The target is the bacterial transcriptional repressor FrmR.

Target sequence: MPHSPEEKKQALVRVRRIKGQIAALEQAIENEAECSSLLQQLASVRGAVKGLMTVVLESYLREEFPDTNKRRGSQTKSINDAISIVRSYLR

Starting minibinder, 66 residues: SGNLTEDEMLTLMYQAANKAVEKVPGAVMDYDKQEALVDKLIEKYKANPSLTKEELIEFGMEILRQ

Predicted structure:
Amino acid sequence: MPHSPEEKKQALVRVRRIKGQIAALEQAIENEAECSSLLQQLASVRGAVKGLMTVVLESYLREEFPDTNKRRGSQTKSINDAISIVRSYLR
Amino acid sequence: SGNLTEDEMLTLMYQAANKAVEKVPGAVMDYDKQEALVDKLIEKYKANPSLTKEELIEFGMEILRQ
């Protein structure tokens, strides 16, 4: 979860753009656009979603490893969890 | 046209960008290029909110031909 107003604002900007892309895609399907156009639009949506996933993942990592905290054994488990998350989303 | 919500404006910008790509032979769009094009369309529209979808498409086509 974003912990700063700036992180929340950046995530919401990305969400609003994705909403515009999806609305345009909906209209393209209704207007029977060619499959090549639809696939190109879908590839762009995937890129936008991946960008949003990166923002959310960064926020998660900052929450688990705050600048003011010292390392402990529980942080080793959190690092491994973060690596698993990165690998899952980057597939 | 000066009364669009942000959501309606963004829908229009992506519609215009997508149509411009369709109309320019050989245009290929990745995410970064689409976002740059949409940013330019938004800037153009905010400077003149009376622009129609067709005019935004033509502007997008001009950008893509560069």

All structures and effects on binding described here are computed, and none has been tested experimentally.

The interaction made by the p.Tyr14Arg/p.Glu22Pro/p.Gln34Arg variant is predicted to be far weaker than that of the starting design. Originally, binder Tyr14 lies against target Arg17, Gly20 and Gln21, while binder Glu22 hydrogen-bonds to target Ser37 and binder Gln34 to target Gln21 and Ser44. The variant cannot be placed reliably. Added positive charge near target Arg17 and a proline in helix 1 are both plausible causes.

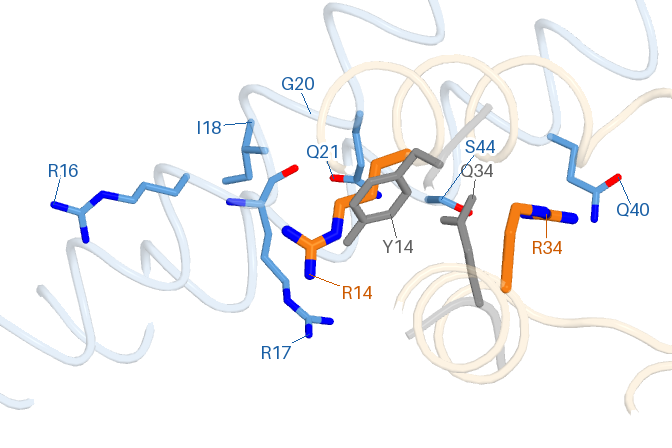
p.Tyr14Arg/p.Gln34Arg laid onto the starting pose, with old side chains gray, new ones orange and target residues, including Arg17, Gln21 and Ser44, blue. Each close-up shows one of several predicted models, with close polar atoms joined by dashes; the text goes by what most predictions agree on, which may be fewer bonds.

Grafting p.Gln15Asp/p.Tyr31His/p.Glu35Pro onto the starting design greatly loosens its modeled grip. In the binder, Asp15 only grazes target Ala24, where glutamine packed, and His31 trades target Ala48 for Ser44. Pro35 gives up a salt bridge to target Arg17 and may also distort helix 2.

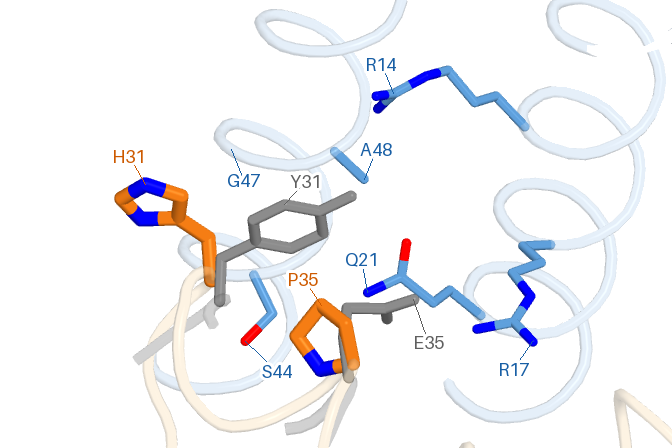
p.Tyr31His/p.Glu35Pro with target Arg17, Ser44, Gly47 and Ala48.

Introduced into the binder, p.Gln15Ala/p.Tyr31Asn/p.Lys46Arg improves the predicted affinity. Binder Asn31 keeps the tyrosine's contacts with target Gly47 and Ala48 and adds Ser44, so a compact polar side chain may suit these small residues. Binder Ala15 only brushes the target, Arg46 makes no lasting contact, and Gln34 loses its bond to target Ser44, so the contacts explain the gain only partly. All three substitutions carry forward in the best design so far.

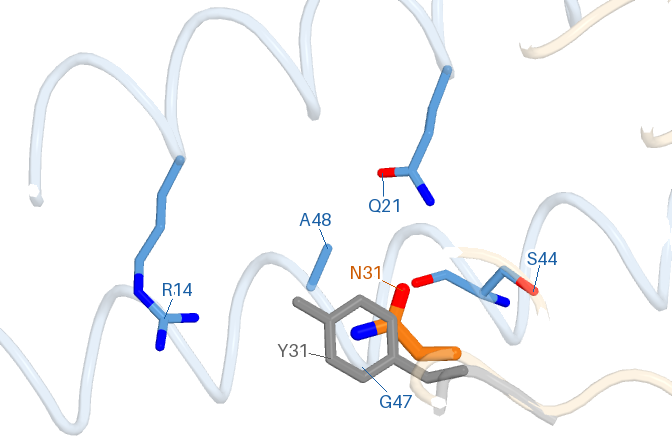
p.Tyr31Asn with target Ser44, Gly47 and Ala48.

p.Tyr14Glu/p.Asn18Phe/p.Glu22Asp sharply weakens predicted binding. It removes the binder's Tyr14 ring and the Asn18 amide that hydrogen-bonds to target Gln41, and shortens the side chain reaching target Ser37. With no dependable model of the complex, the new contacts are unknown.

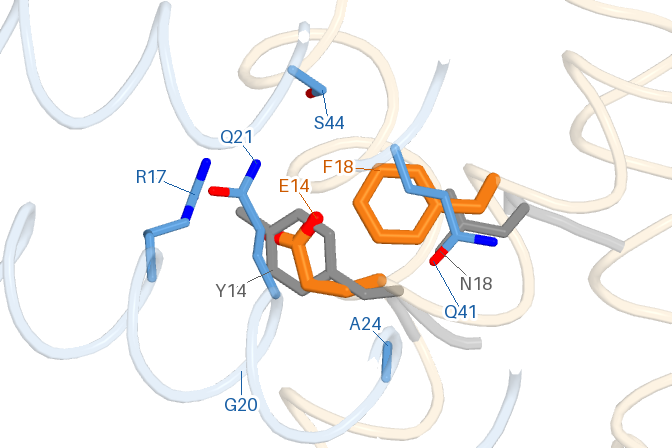
p.Tyr14Glu/p.Asn18Phe with target Arg17, Gln21 and Gln41.

The modeled interaction of the p.Ala15Val/p.Glu22Asp/p.Glu35Arg variant loses much strength against the best design so far. Binder Val15 rests on target Ala24, and binder Asp22 keeps the bond to target Ser37. Binder Arg35, however, replaces a salt bridge with a positive charge beside target Arg14 and Arg17, making repulsion a likely contributor.

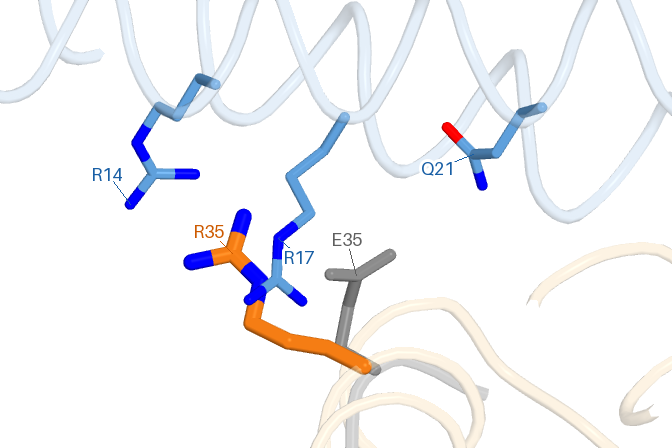
p.Glu35Arg with target Arg14, Arg17 and Gln21.

Adding p.Tyr14Trp/p.Val21Asn to the best design so far loosens its predicted grip. Binder Trp14 still covers target Gly20 and Gln21 but bonds to the backbone of Arg17 instead of packing against that residue. Binder Asn21 gains a hydrogen bond to target Gln40, and binder Asn31 and Gln34 gain bonds to target Ser44. These apparently do not offset other changes, such as the altered ring packing or Gln34's lost bond to target Gln21.

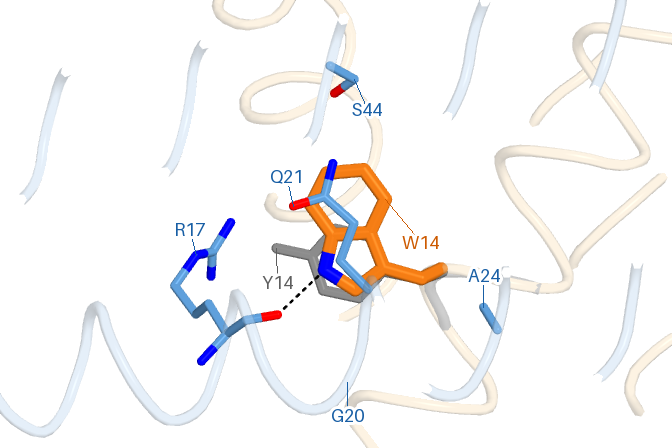
p.Tyr14Trp with target Arg17, Gly20 and Gln21.

With p.Leu10Phe/p.Thr11Val in the binder, the computed affinity is compromised. Binder Phe10 extends leucine's contact with target Arg16 to Arg17, binder Val11 stays on target Ala23, and binder Tyr14 gains a hydrogen bond to target Arg17. These contacts do not explain the decline.

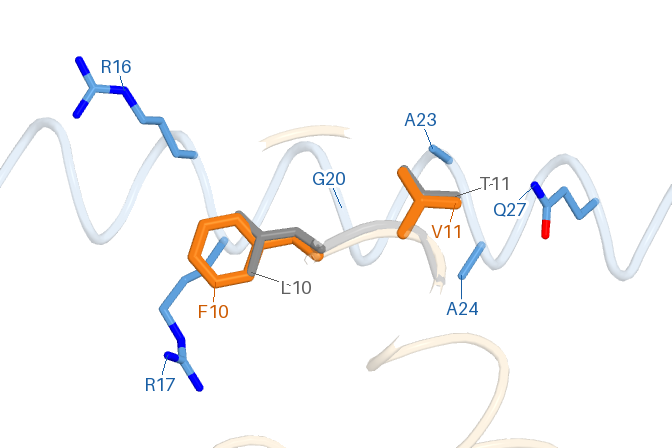
p.Leu10Phe/p.Thr11Val with target Arg16, Arg17 and Ala23.

p.Glu6Gln/p.Ala15Gly/p.Val38Ile has essentially no effect on predicted binding. Binder Gln6 loses glutamate's salt bridge to target Arg16, suggesting that this pair is dispensable. Binder positions 15 and 38 remain marginal contacts, while Asn31 exchanges packing on target Ala48 for a bond to the backbone of target Ser44. The substitutions are not kept.

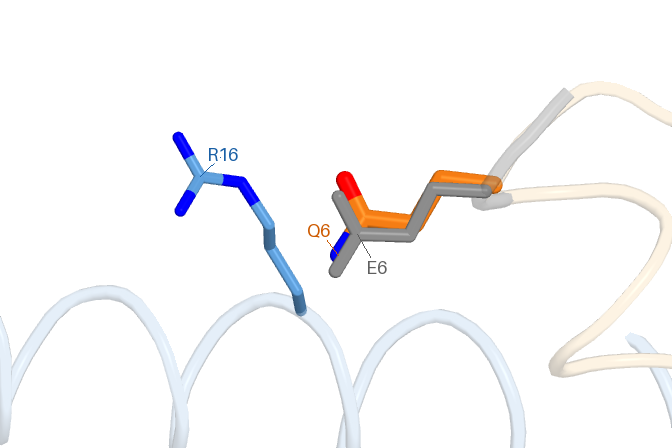
p.Glu6Gln with target Arg16.

The interaction made by the p.Glu35Tyr/p.Lys53Asn variant is expected to be far weaker than that of the best design so far. Binder Tyr35 lies against target Arg17 and bonds to it through its own backbone, but probably cannot make up for the lost salt bridge. Binder position 53 also loses a faint contact with target Gln27.

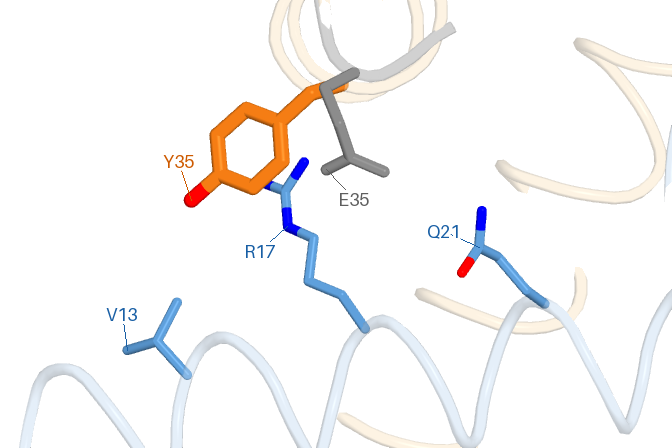
p.Glu35Tyr with target Val13, Arg17 and Gln21.

Grafting p.Thr11His/p.Glu22Phe onto the best design so far leaves its modeled grip about unchanged. Where threonine simply rested on target Ala23, binder His11 also reaches target Ala24 and hydrogen-bonds to Gln27 and the Ala23 backbone. Binder Phe22 forfeits the bond to target Ser37 and leans on target Glu34, while binder Asn31 and Gln34 gain bonds to target Ser44. Gains and losses may cancel, and neither substitution is kept.

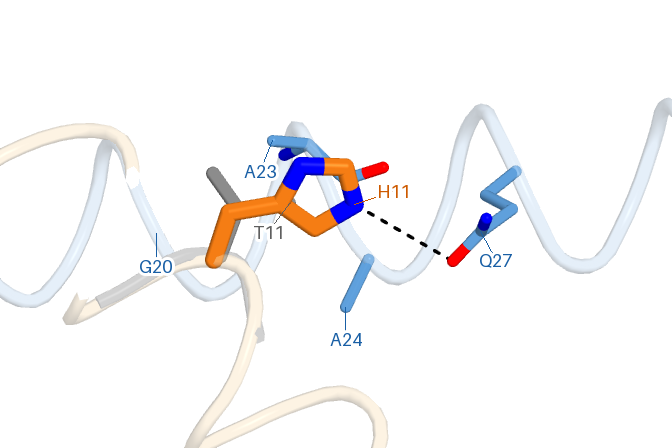
p.Thr11His with target Ala23, Ala24 and Gln27.

Introduced into the binder, p.Asn31Thr/p.Glu35Lys lowers the predicted affinity. Binder Thr31 retains target Gly47 but loses Ser44 and Ala48, and binder Lys35 turns attraction to target Arg17 into a meeting of like charges. Either change could be responsible.

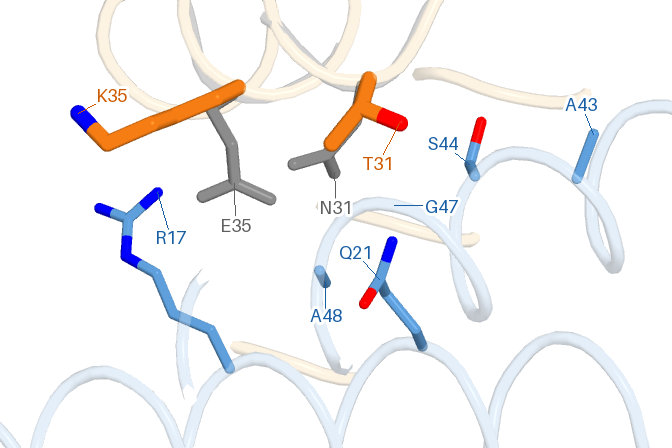
p.Asn31Thr/p.Glu35Lys with target Arg17, Ser44, Gly47 and Ala48.

p.Glu6Asp/p.Asn18Leu/p.Ile42Lys greatly weakens computed binding, and no trustworthy bound arrangement emerges. Leucine cannot reproduce the side-chain hydrogen bond from binder Asn18 to target Gln41. Binder Lys42 may also bring positive charge near target Arg17, which the isoleucine only skimmed.

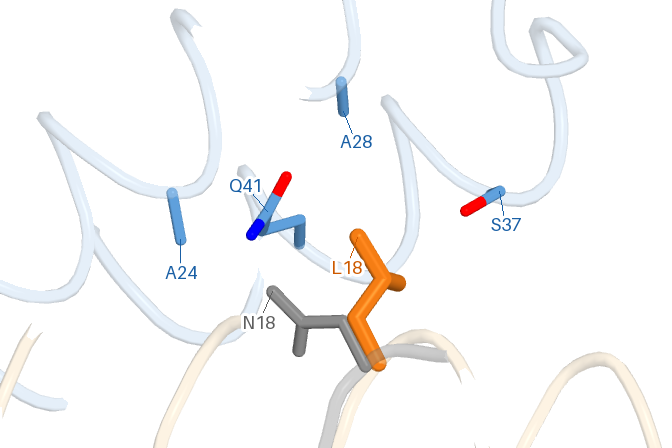
p.Asn18Leu with target Ala24, Ser37 and Gln41.

The predicted interaction of the p.Met29Asn/p.Asn31Leu variant loses strength against the best design so far. Binder loop residue 29 still touches target Gln40 but loses its backbone hydrogen bond there. Binder Leu31 keeps target Gly47 and Ala48 but not Ser44, and binder Gln34 switches its bond from target Gln21 to Ser44. Disturbing this polar network may account for the loss.

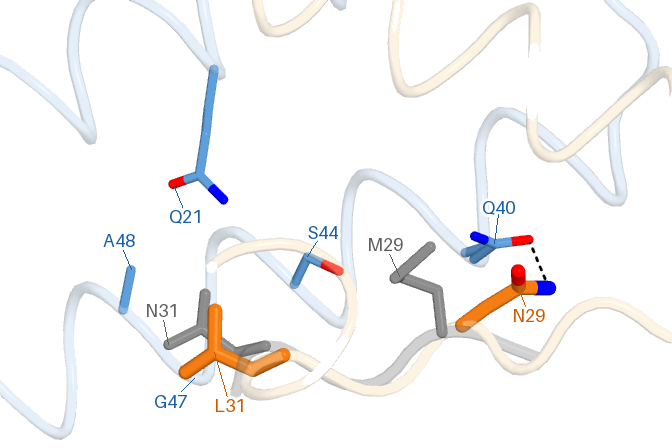
p.Met29Asn/p.Asn31Leu with target Gln40, Ser44, Gly47 and Ala48.

Adding p.Asp7Gly/p.Asp39Gln to the best design so far severely loosens its expected grip. Binder Gly7 loses the salt bridge to target Lys19, and binder Gln39 reduces the one with target Arg17 to a hydrogen bond. Charge pairing probably matters here, although glycine may also destabilize helix 1.

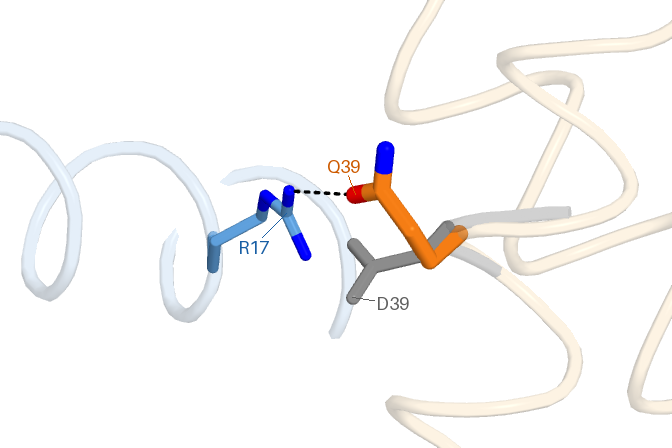
p.Asp39Gln with target Arg17.

With p.Val21Phe/p.Glu43Ala in the binder, the predicted affinity is improved. Binder Val21 grazed target Gln40, yet neither new side chain contacts the target consistently. Elsewhere, binder Met29 gains packing against target Gln41, and binder Asn31 and Gln34 bond to target Ser44 without sacrificing the bond to target Gln21. The benefit may be indirect, through the way the binder's loop and helix 2 settle. Both substitutions carry forward in the best design so far.

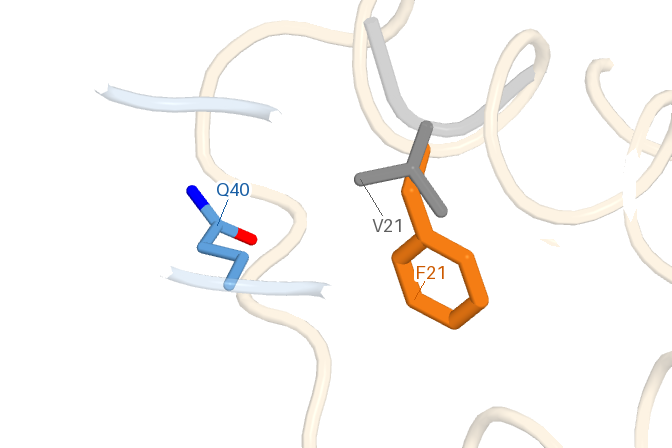
p.Val21Phe with target Gln40.

p.Glu22Gly/p.Glu35Arg weakens modeled binding. Binder Gly22 no longer reaches target Ser37, and binder Met29 loses its backbone bond to target Gln40. Binder Arg35 again sits near target Arg14 and Arg17, which presumably repel it.

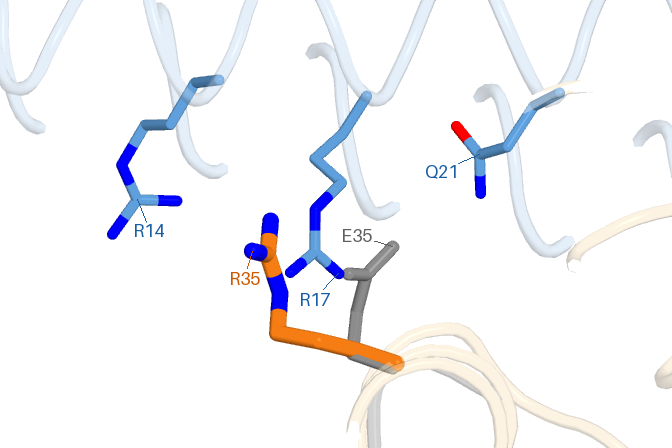
p.Glu35Arg with target Arg14, Arg17 and Gln21.

The interaction made by the p.Leu10Ile/p.Tyr14Met/p.Asn18Gln variant is predicted to be far weaker than that of the best design so far. Its position on the target is too uncertain to assign contacts. Methionine lacks the flat ring of binder Tyr14, and the two conservative changes may spoil the fit against target Arg16 and Gln41.

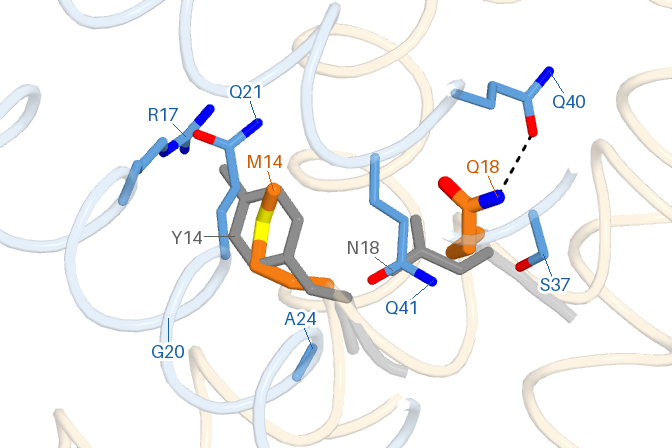
p.Tyr14Met/p.Asn18Gln with target Arg17, Gly20, Gln21 and Gln41.

The best design overall carries p.Gln15Ala/p.Val21Phe/p.Tyr31Asn/p.Glu43Ala/p.Lys46Arg. Its interface is modeled with confidence, and it is predicted to bind far better than the starting design.

Final sequence: SGNLTEDEMLTLMYAAANKAFEKVPGAVMDNDKQEALVDKLIAKYRANPSLTKEELIEFGMEILRQ

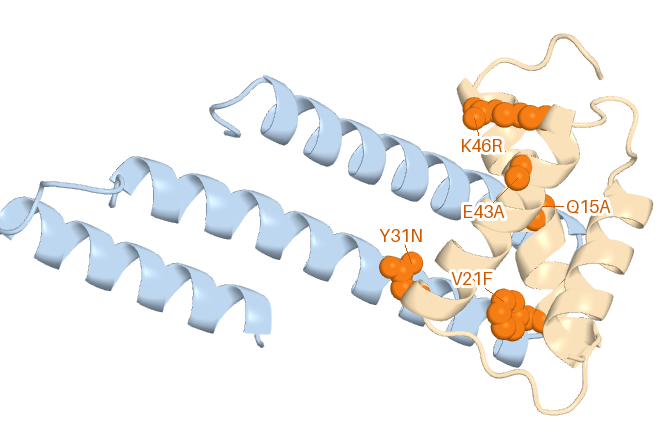
The final complex, with the target pale blue, the binder pale orange and side chains that differ from the start as orange spheres.

The predictions favor a binder that meets FrmR's basic residues with acidic ones: Glu35 and Asp39 against target Arg17, and Asp7 against target Lys19. Every variant that replaces one of these fares worse. On binder helix 1, they favor Leu10 against target Arg16, the Tyr14 ring over target Arg17, Gly20 and Gln21, and the short Asn18 amide at target Gln41. They also favor a polar network joining the binder's Met29 backbone, compact Asn31 and Gln34 to target Gln40, Ser44 and Gln21. Binder positions 6 and 15 appear more tolerant.

The predictions argue against positive charge near target Arg14 and Arg17, proline in the contacting helices, and counting on extra hydrogen bonds alone to help. Because every variant combines substitutions, each preference at a single position remains an inference.